Substitutions in a minibinder against bacterial shikimate kinase

The starting design was a helical minibinder of 71 residues, seated mainly against helices and loops of bacterial shikimate kinase. All structures and binding outcomes described here were computed, and none was measured.

Target sequence: MAAKDNIVLIGMPGAGKSTLGIVLAKIMNYDFVDADLVIQSQCDKTLQKLIDACGPEGFIQVENQILSDIRASKAIIATGGSAVYSDEAMRHLTEIGTVVYLKISYEQLVGRLSDFQERGVVLKGGIGMSLRELYDERLPLYERYAEVTVDVDDLSITAAARKVADALEKGV

Starting design: GLAEYRYFVNLFLRVFKEKLELHEVEGGEKIYNDLVSIAEESEPTKDPYLFFDRASEVILNDYPSAFVYLF

In silico complex, binder last:
Amino acid sequence: MAAKDNIVLIGMPGAGKSTLGIVLAKIMNYDFVDADLVIQSQCDKTLQKLIDACGPEGFIQVENQILSDIRASKAIIATGGSAVYSDEAMRHLTEIGTVVYLKISYEQLVGRLSDFQERGVVLKGGIGMSLRELYDERLPLYERYAEVTVDVDDLSITAAARKVADALEKGV
Amino acid sequence: GLAEYRYFVNLFLRVFKEKLELHEVEGGEKIYNDLVSIAEESEPTKDPYLFFDRASEVILNDYPSAFVYLF
Repeated sequence: MAAKDNIVLIGMPGAGKSTLGIVLAKIMNYDFVDADLVIQSQCDKTLQKLIDACGPEGFIQVENQILSDIRASKAIIATGGSAVYSDEAMRHLTEIGTVVYLKISYEQLVGRLSDFQERGVVLKGGIGMSLRELYDERLPLYERYAEVTVDVDDLSITAAARKVADALEKGV
Repeated sequence: GLAEYRYFVNLFLRVFKEKLELHEVEGGEKIYNDLVSIAEESEPTKDPYLFFDRASEVILNDYPSAFVYLF
């Protein structure tokens, strides 16, 4: 059976999963896999076009299938914020890697997003679901699947990645 | 070393470019070109952590809407 030697990053949009993940890959001398880019490559569509084609529920089903088939060794696997909605995918990711929740407080997240333009993430949450509602809905899912939780509030990307690496050495 | 610096910096640049395209980020070419400039400025240091922190700071401060798409 494949070893459980990957690191799987979960967390809210804006927590820095992909950027922190690359830094962590450098620190650990690991490969880097971005799950959303795997989805785009396999579907040959942007995320918005995929959602337009099959709806949000259809996107989650595609995400579940693709994430359930990811194979990697000694890689940092960055996931999309919605990955935790798919229990099958999350069980597979847990089998192949240690799931790390990059925890950012709602206040820090709002500060990052309120300084951004309304386009994209905030506009979507404001139309169908507020950022608070999304945060509150996803928080228990991230905590459910997290094997390690790392608070990244007030840290640079490099400092946060080092904190994650330190937690992994102590946890294992 | 220089080879390790180039590997991880280019990984960052490739992932960023692909994520900017994935999310159809307006002005993504300019954002990418700014990151390439930072990578060129940082290369003599051979310190990828300097590049990572500087690049992330520029995105957060100058292009905050792009930051959230990196997850």

Binder helix 1 laid Phe8, Leu11, Phe12 and Val15 along the target helix bearing Ile22 and Lys26. Further along, binder Lys19 paired with target Asp34 and Asp36, and binder Leu22 reached target Thr46 and Leu47. Helix 3 set Tyr49, Phe52 and Asp53 across a patch spanning target Val23 and Thr158. The binder's C-terminal end lay between the target loops around Gly14 and Leu113.

1. The predicted binding change for F71Q was a large increase. The binder's terminal Phe71 had held target Gly16 and Lys17 through backbone hydrogen bonds. Gln71 still bonded to these residues, added a hydrogen bond to target Thr19 and settled against Gly14. A side chain slimmer than the ring probably suited this glycine-rich loop. The variant became the working design.

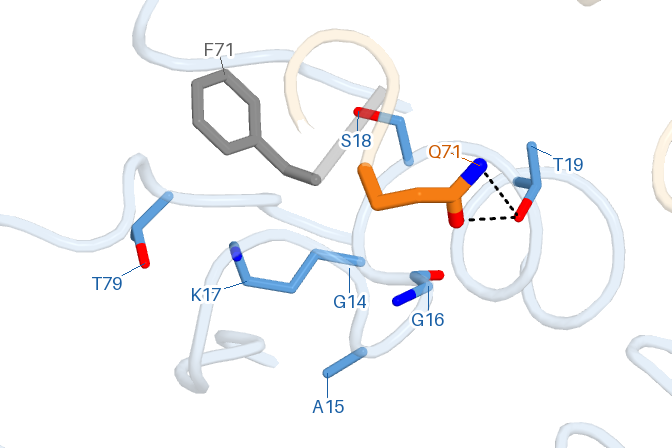
F71Q, with the old side chain gray, the new one orange, and target residues including Gly14, Gly16, Lys17 and Thr19 blue. Each close-up shows one of several predicted models, with close polar atoms joined by dashes; a bond that most other predictions lack is treated as absent in the text.

2. For F52W with D53M, computed binding was much weaker. In helix 3, Phe52 had rested on target Val23 and Lys26, while Asp53 hydrogen-bonded to target Thr158. The variant could not be placed reliably, so its contacts were unknown. Crowding by tryptophan or loss of the aspartate's bonds could have been responsible. Neither substitution was kept.

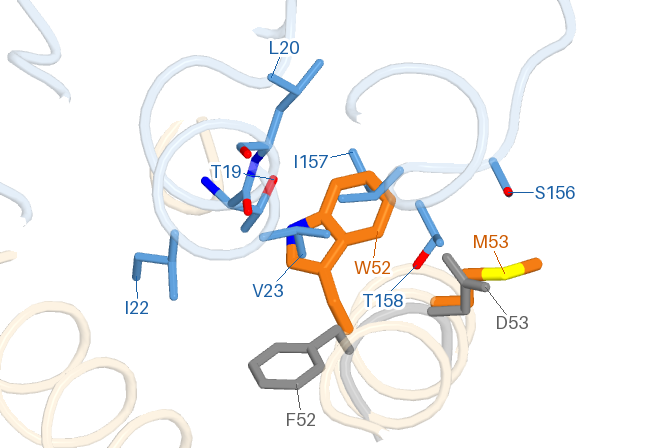
F52W and D53M overlaid on the working design's pose, near target Ile22, Val23 and Thr158.

3. The modelled grip of the Y49L, L70Q variant loosened sharply. Binder Tyr49 had spanned target Val23, Lys26, Ile27, Thr158 and Arg162, whereas leucine reached only Thr158. In helix 4, Gln70 gained a backbone hydrogen bond to target Ser18, which Leu70 had only grazed. Loss of the broad aromatic contact seemed the likelier cause, and the pair was dropped.

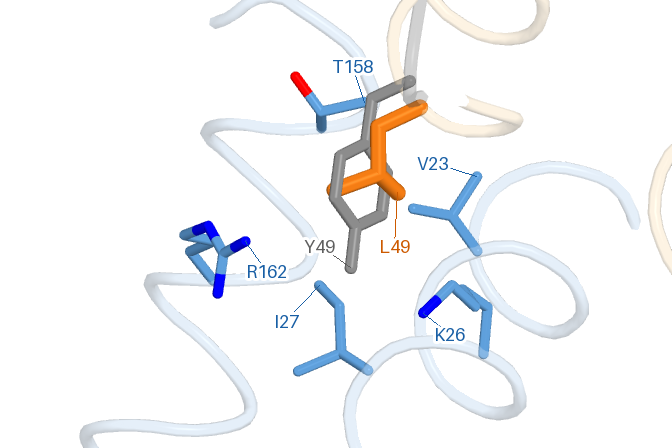
Y49L beside target Val23, Lys26, Ile27 and Thr158.

4. F8Q with L60Y gave a large decrease in predicted binding. Binder Phe8 had covered target Ala25 and Lys26, but Gln8 retained only Lys26. Tyr60 in helix 3 met target Arg112 as leucine had. A polar amide may have been a poor replacement for the ring at position 8, though the substitutions were not separated. The working design stood.

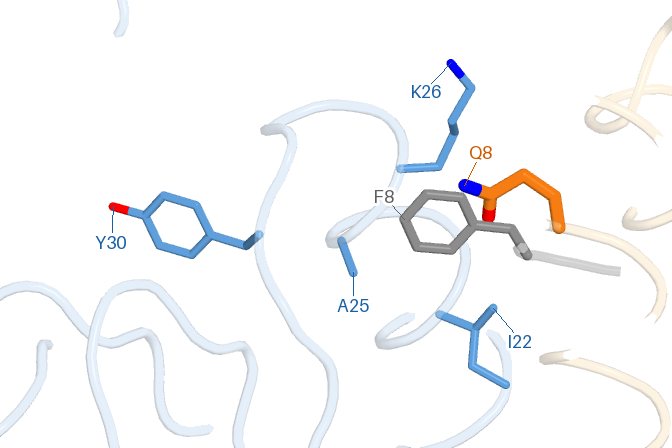
F8Q beside target Ala25 and Lys26.

5. For F67V with V68Q, computed binding was tighter. In helix 4, Val67 kept the phenylalanine's contact with target Arg112 and exchanged Gly14 for Leu113. Gln68 stayed on target Leu113 and Phe116, gave up Pro13 and Leu123, and hydrogen-bonded to the Gln117 backbone. An amide able to satisfy exposed loop backbone may have helped, but the gain belonged to the pair. Both joined F71Q in the working design.

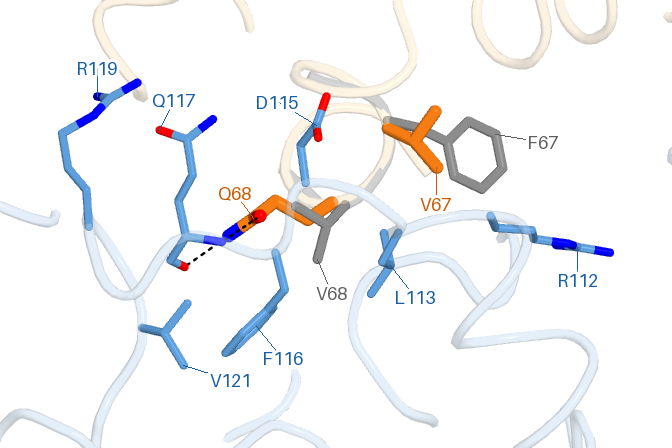
V68Q and F67V among target Arg112, Leu113, Phe116 and Gln117.

6. The predicted grip of the Y49Q, D53N variant loosened greatly. Binder Gln49 traded the tyrosine's broad packing for a hydrogen bond to the backbone of target Ile157. Binder Asn53 made no lasting contact where aspartate had bonded to target Thr158. The new bond apparently could not replace what helix 3 had lost, and the design was set aside.

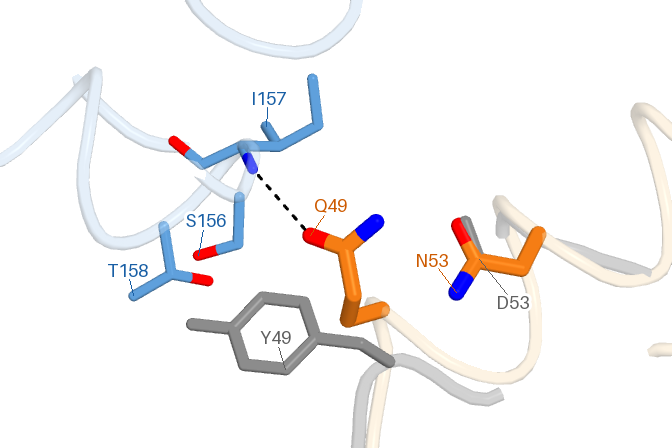
Y49Q and D53N near target Ser156, Ile157 and Thr158, with the earlier binder overlaid on the new pose.

7. The computed binding change for Y49P with Y69I was a large decrease. Binder Pro49 touched only target Lys26, and proline can also disturb a helix. Binder Tyr69 had leaned on target Arg119 and hydrogen-bonded to its backbone, whereas isoleucine found no consistent partner. Either lost tyrosine could have explained the result, so both were retained.

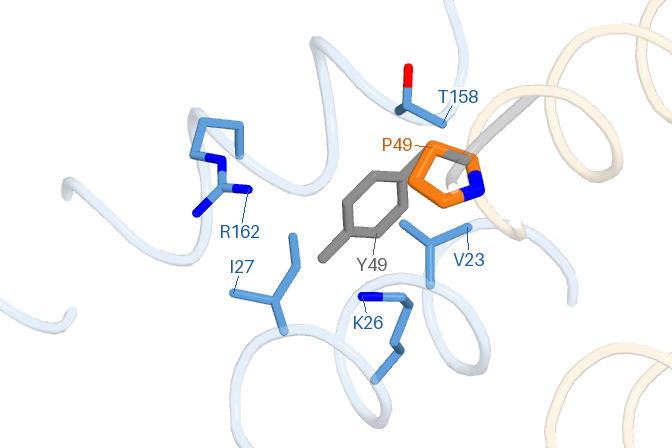
Y49P beside target Val23, Lys26, Ile27 and Thr158.

8. E24Y with Y69N was computed to bind much more weakly. In the loop after helix 1, Tyr24 still touched target Thr46 but lacked the glutamate's hydrogen bond. Binder Asn69 lost the hold on target Arg119, and neighbouring Gln68 lost its bond to target Gln117. Polar anchoring appeared to suffer at both sites, and neither substitution was carried forward.

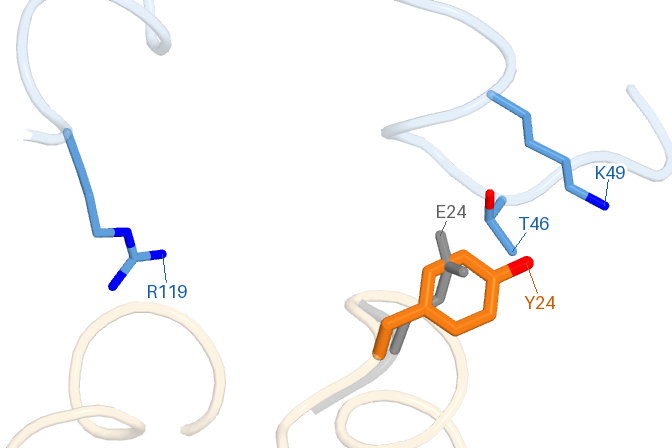
E24Y near target Thr46, Lys49 and Arg119.

9. The modelled grip of the Q71L variant neither tightened nor loosened appreciably. Like glutamine, leucine lay against target Gly14 and Thr19 and bonded through its backbone to Gly16 and Lys17. This suggested that fit and backbone placement mattered more here than the amide. The working design kept Gln71.

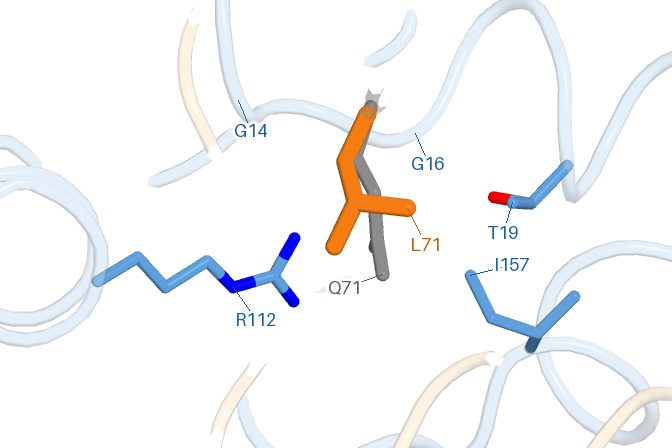
Q71L beside target Gly14, Gly16 and Thr19.

10. F8W with H23Y produced essentially no change in predicted binding. Binder Trp8 covered target Ala25 and Lys26 as phenylalanine had, consistent with a site that accepts aromatic rings. Binder Tyr23 preserved the histidine's contacts with target Leu47 and Arg119 and added a hydrogen bond to Asp36, without evident net benefit. The pair was not adopted.

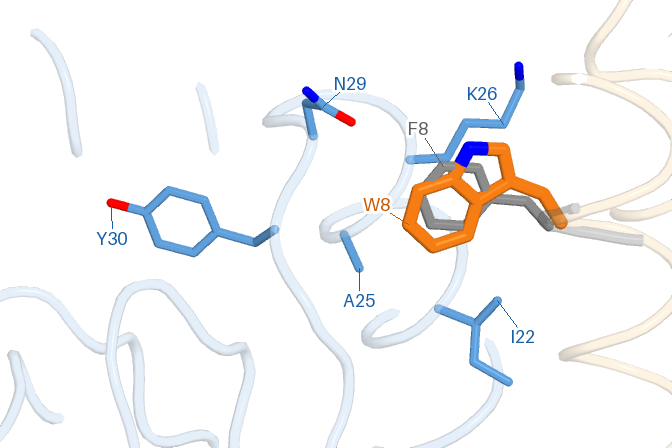
F8W beside target Ala25, Lys26 and Tyr30.

11. For S65K with L70T, computed binding was about the same. Before and after, binder position 65 only brushed target Gln117, and position 70 only brushed target Ser18 and Thr19. These helix 4 side chains probably lay too far toward the rim to matter much. The working design was unchanged.

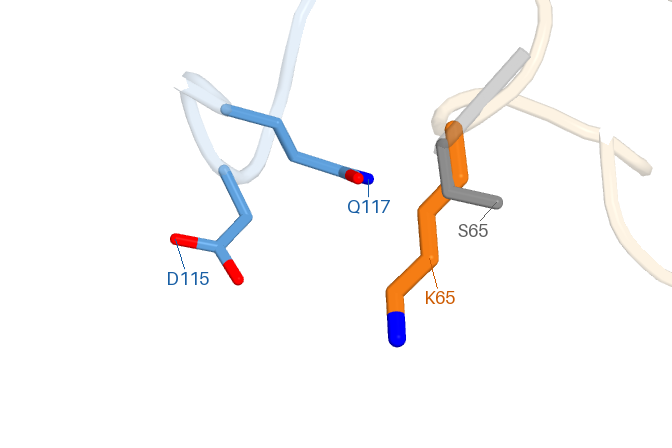
S65K near target Asp115 and Gln117.

12. The predicted grip of the V15M, P48D variant loosened severely. Binder Val15 had fitted against target Ile22 and Phe32, while Pro48, just before helix 3, scarcely reached target Lys26. No dependable bound arrangement emerged. Methionine may have been too long, or removing proline may have unsettled the loop. Both substitutions were discarded.

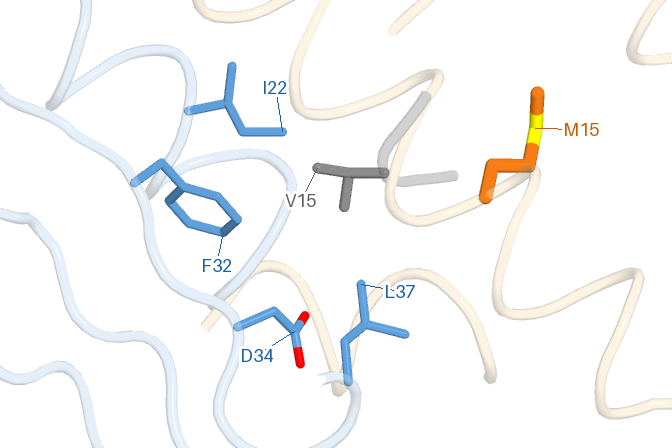
V15M overlaid on the working design's pose, near target Ile22, Phe32, Asp34 and Leu37.

13. The predicted binding change for Y49W with D53L was a large decrease. Binder Trp49 retained much of the tyrosine's patch but exchanged target Lys26 for Arg162. Binder Leu53 touched target Thr158 without hydrogen-bonding, and binder Gln71 lost its bond to target Lys17. Hydrophobic bulk apparently did not make up for the polar contacts, and the pair was rejected.

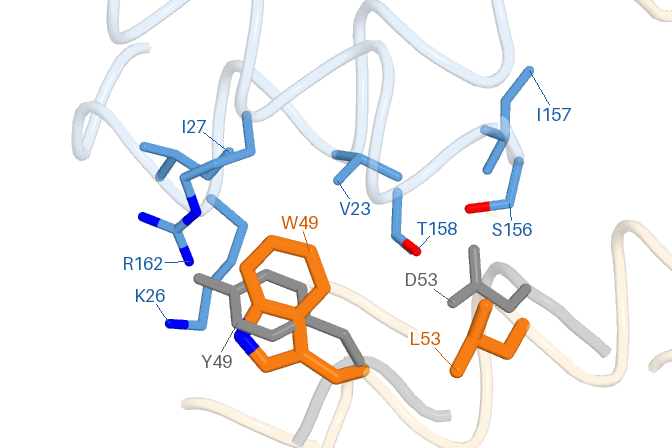
Y49W and D53L among target Val23, Ile27, Thr158 and Arg162.

14. For S65E alone, computed binding was essentially unaltered. Binder Glu65 made a backbone hydrogen bond to target Gln117, which serine had hardly reached. The lack of a gain again suggested a peripheral position, and Ser65 stayed.

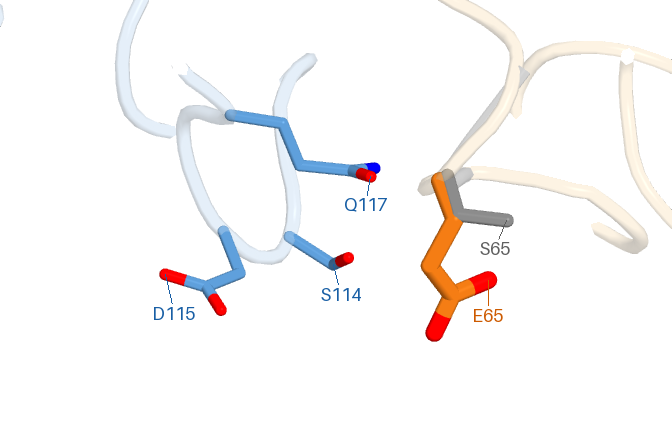
S65E near target Ser114, Asp115 and Gln117.

15. The modelled grip of the S65E, Q68E variant remained about the same. Binder Glu65 now touched target Asp115. Binder Glu68 formed a salt bridge with target Arg119 but lost the glutamine's contacts with Leu113 and Gln117, while binder His23 and Tyr69 released that arginine. Gains and losses may have cancelled, and the working design stood.

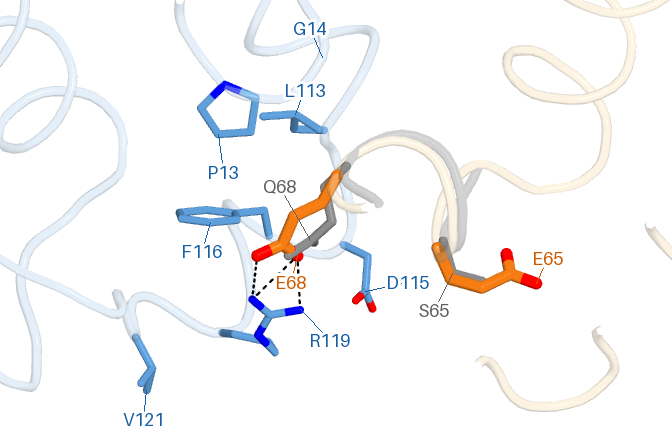
Q68E and S65E near target Asp115, Phe116 and Arg119.

16. F8L with H23F gave a decrease in predicted binding. Binder Leu8 held target Lys26 but no longer reached Ala25, whereas binder Phe23 reproduced the histidine's contacts. This pointed tentatively to position 8, where hydrophobicity without a ring seemed insufficient. Neither substitution was kept.

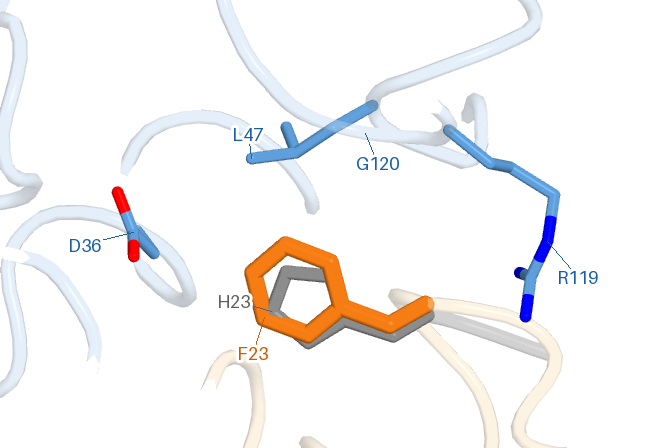
H23F beside target Asp36, Leu47 and Arg119.

17. For F8M with L22R, computed binding was much weaker. Binder Met8 also lost target Ala25. Binder Leu22 had nestled among target Asp36, Leu37, Gln40, Thr46 and Leu47, but arginine touched only Gln40. A flexible, charged side chain probably suited this partly hydrophobic site poorly, although both substitutions removed packing. The design was dropped.

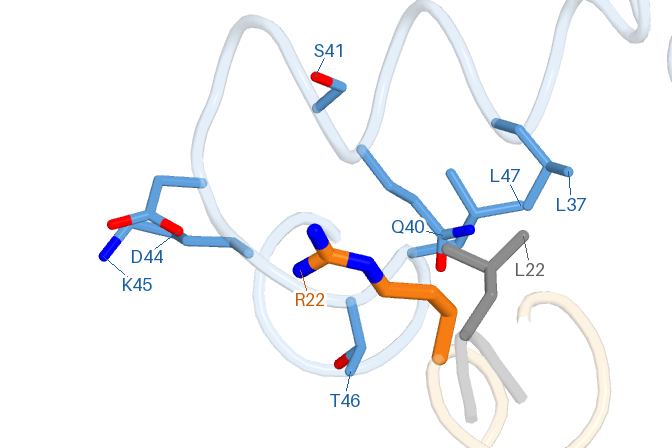
L22R near target Leu37, Gln40, Thr46 and Leu47.

18. The predicted grip of the F16M, L22Y variant tightened. In helix 1, Phe16 had touched target Ser18, Thr19 and Ile22, and methionine kept only Thr19. Binder Tyr22 retained the leucine's partners except target Leu37, and its backbone bonded to that of target Leu47. Binder Lys19 also regained its salt bridge with target Asp36. The pair may have seated the helix better, and both entered the working design.

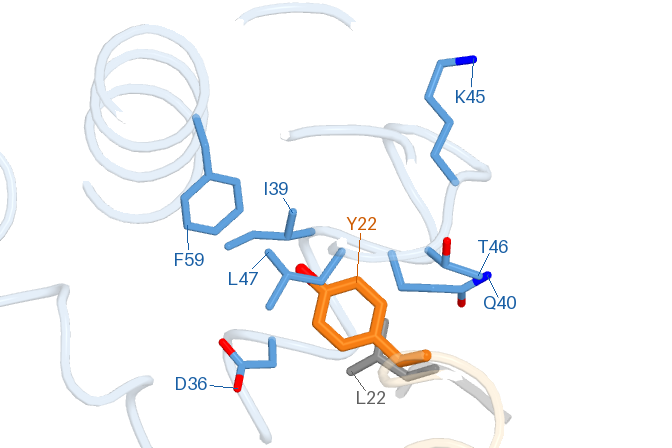
L22Y among target Asp36, Gln40, Thr46 and Leu47.

The best design overall carried F16M, L22Y, F67V, V68Q and F71Q, and was predicted to bind far better than the start.

Final design: GLAEYRYFVNLFLRVMKEKLEYHEVEGGEKIYNDLVSIAEESEPTKDPYLFFDRASEVILNDYPSAVQYLQ

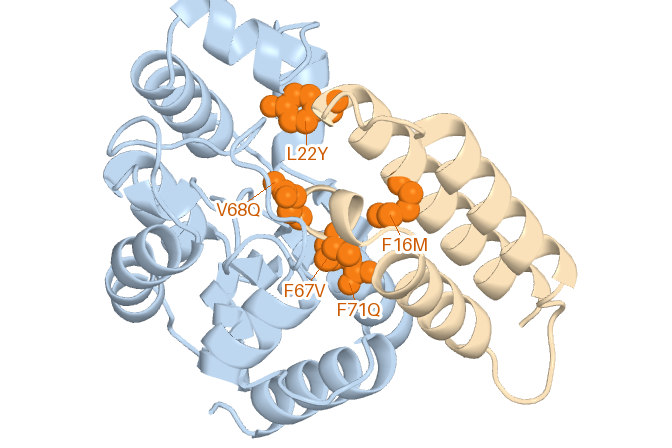
The final complex, with the target pale blue, the binder pale orange and side chains that differ from the start as orange spheres.

Because most substitutions came in pairs, the preferences of single positions remained largely inferences. On binder helix 1, the predictions favored an aromatic ring at position 8, compact Val15, and Tyr22 together with Met16. Lys19 faced the target's aspartates, and Glu24 in the following loop bonded to target Thr46. On helix 3, they favored Tyr49 and Phe52 over target Val23 and Lys26, with Asp53 bonding to target Thr158. At the C-terminal end, they favored Val67 with Gln68, Tyr69 reaching the backbone of target Arg119, and glutamine or leucine at position 71. Binder positions 23, 65 and 70 appeared more tolerant.

The predictions argued against phenylalanine at binder position 71, non-aromatic residues at 8, arginine at 22 and extra bulk at 15 or 52. They also disfavored every design that replaced Tyr49 or removed the hydrogen-bonding side chain of Glu24, Asp53 or Tyr69.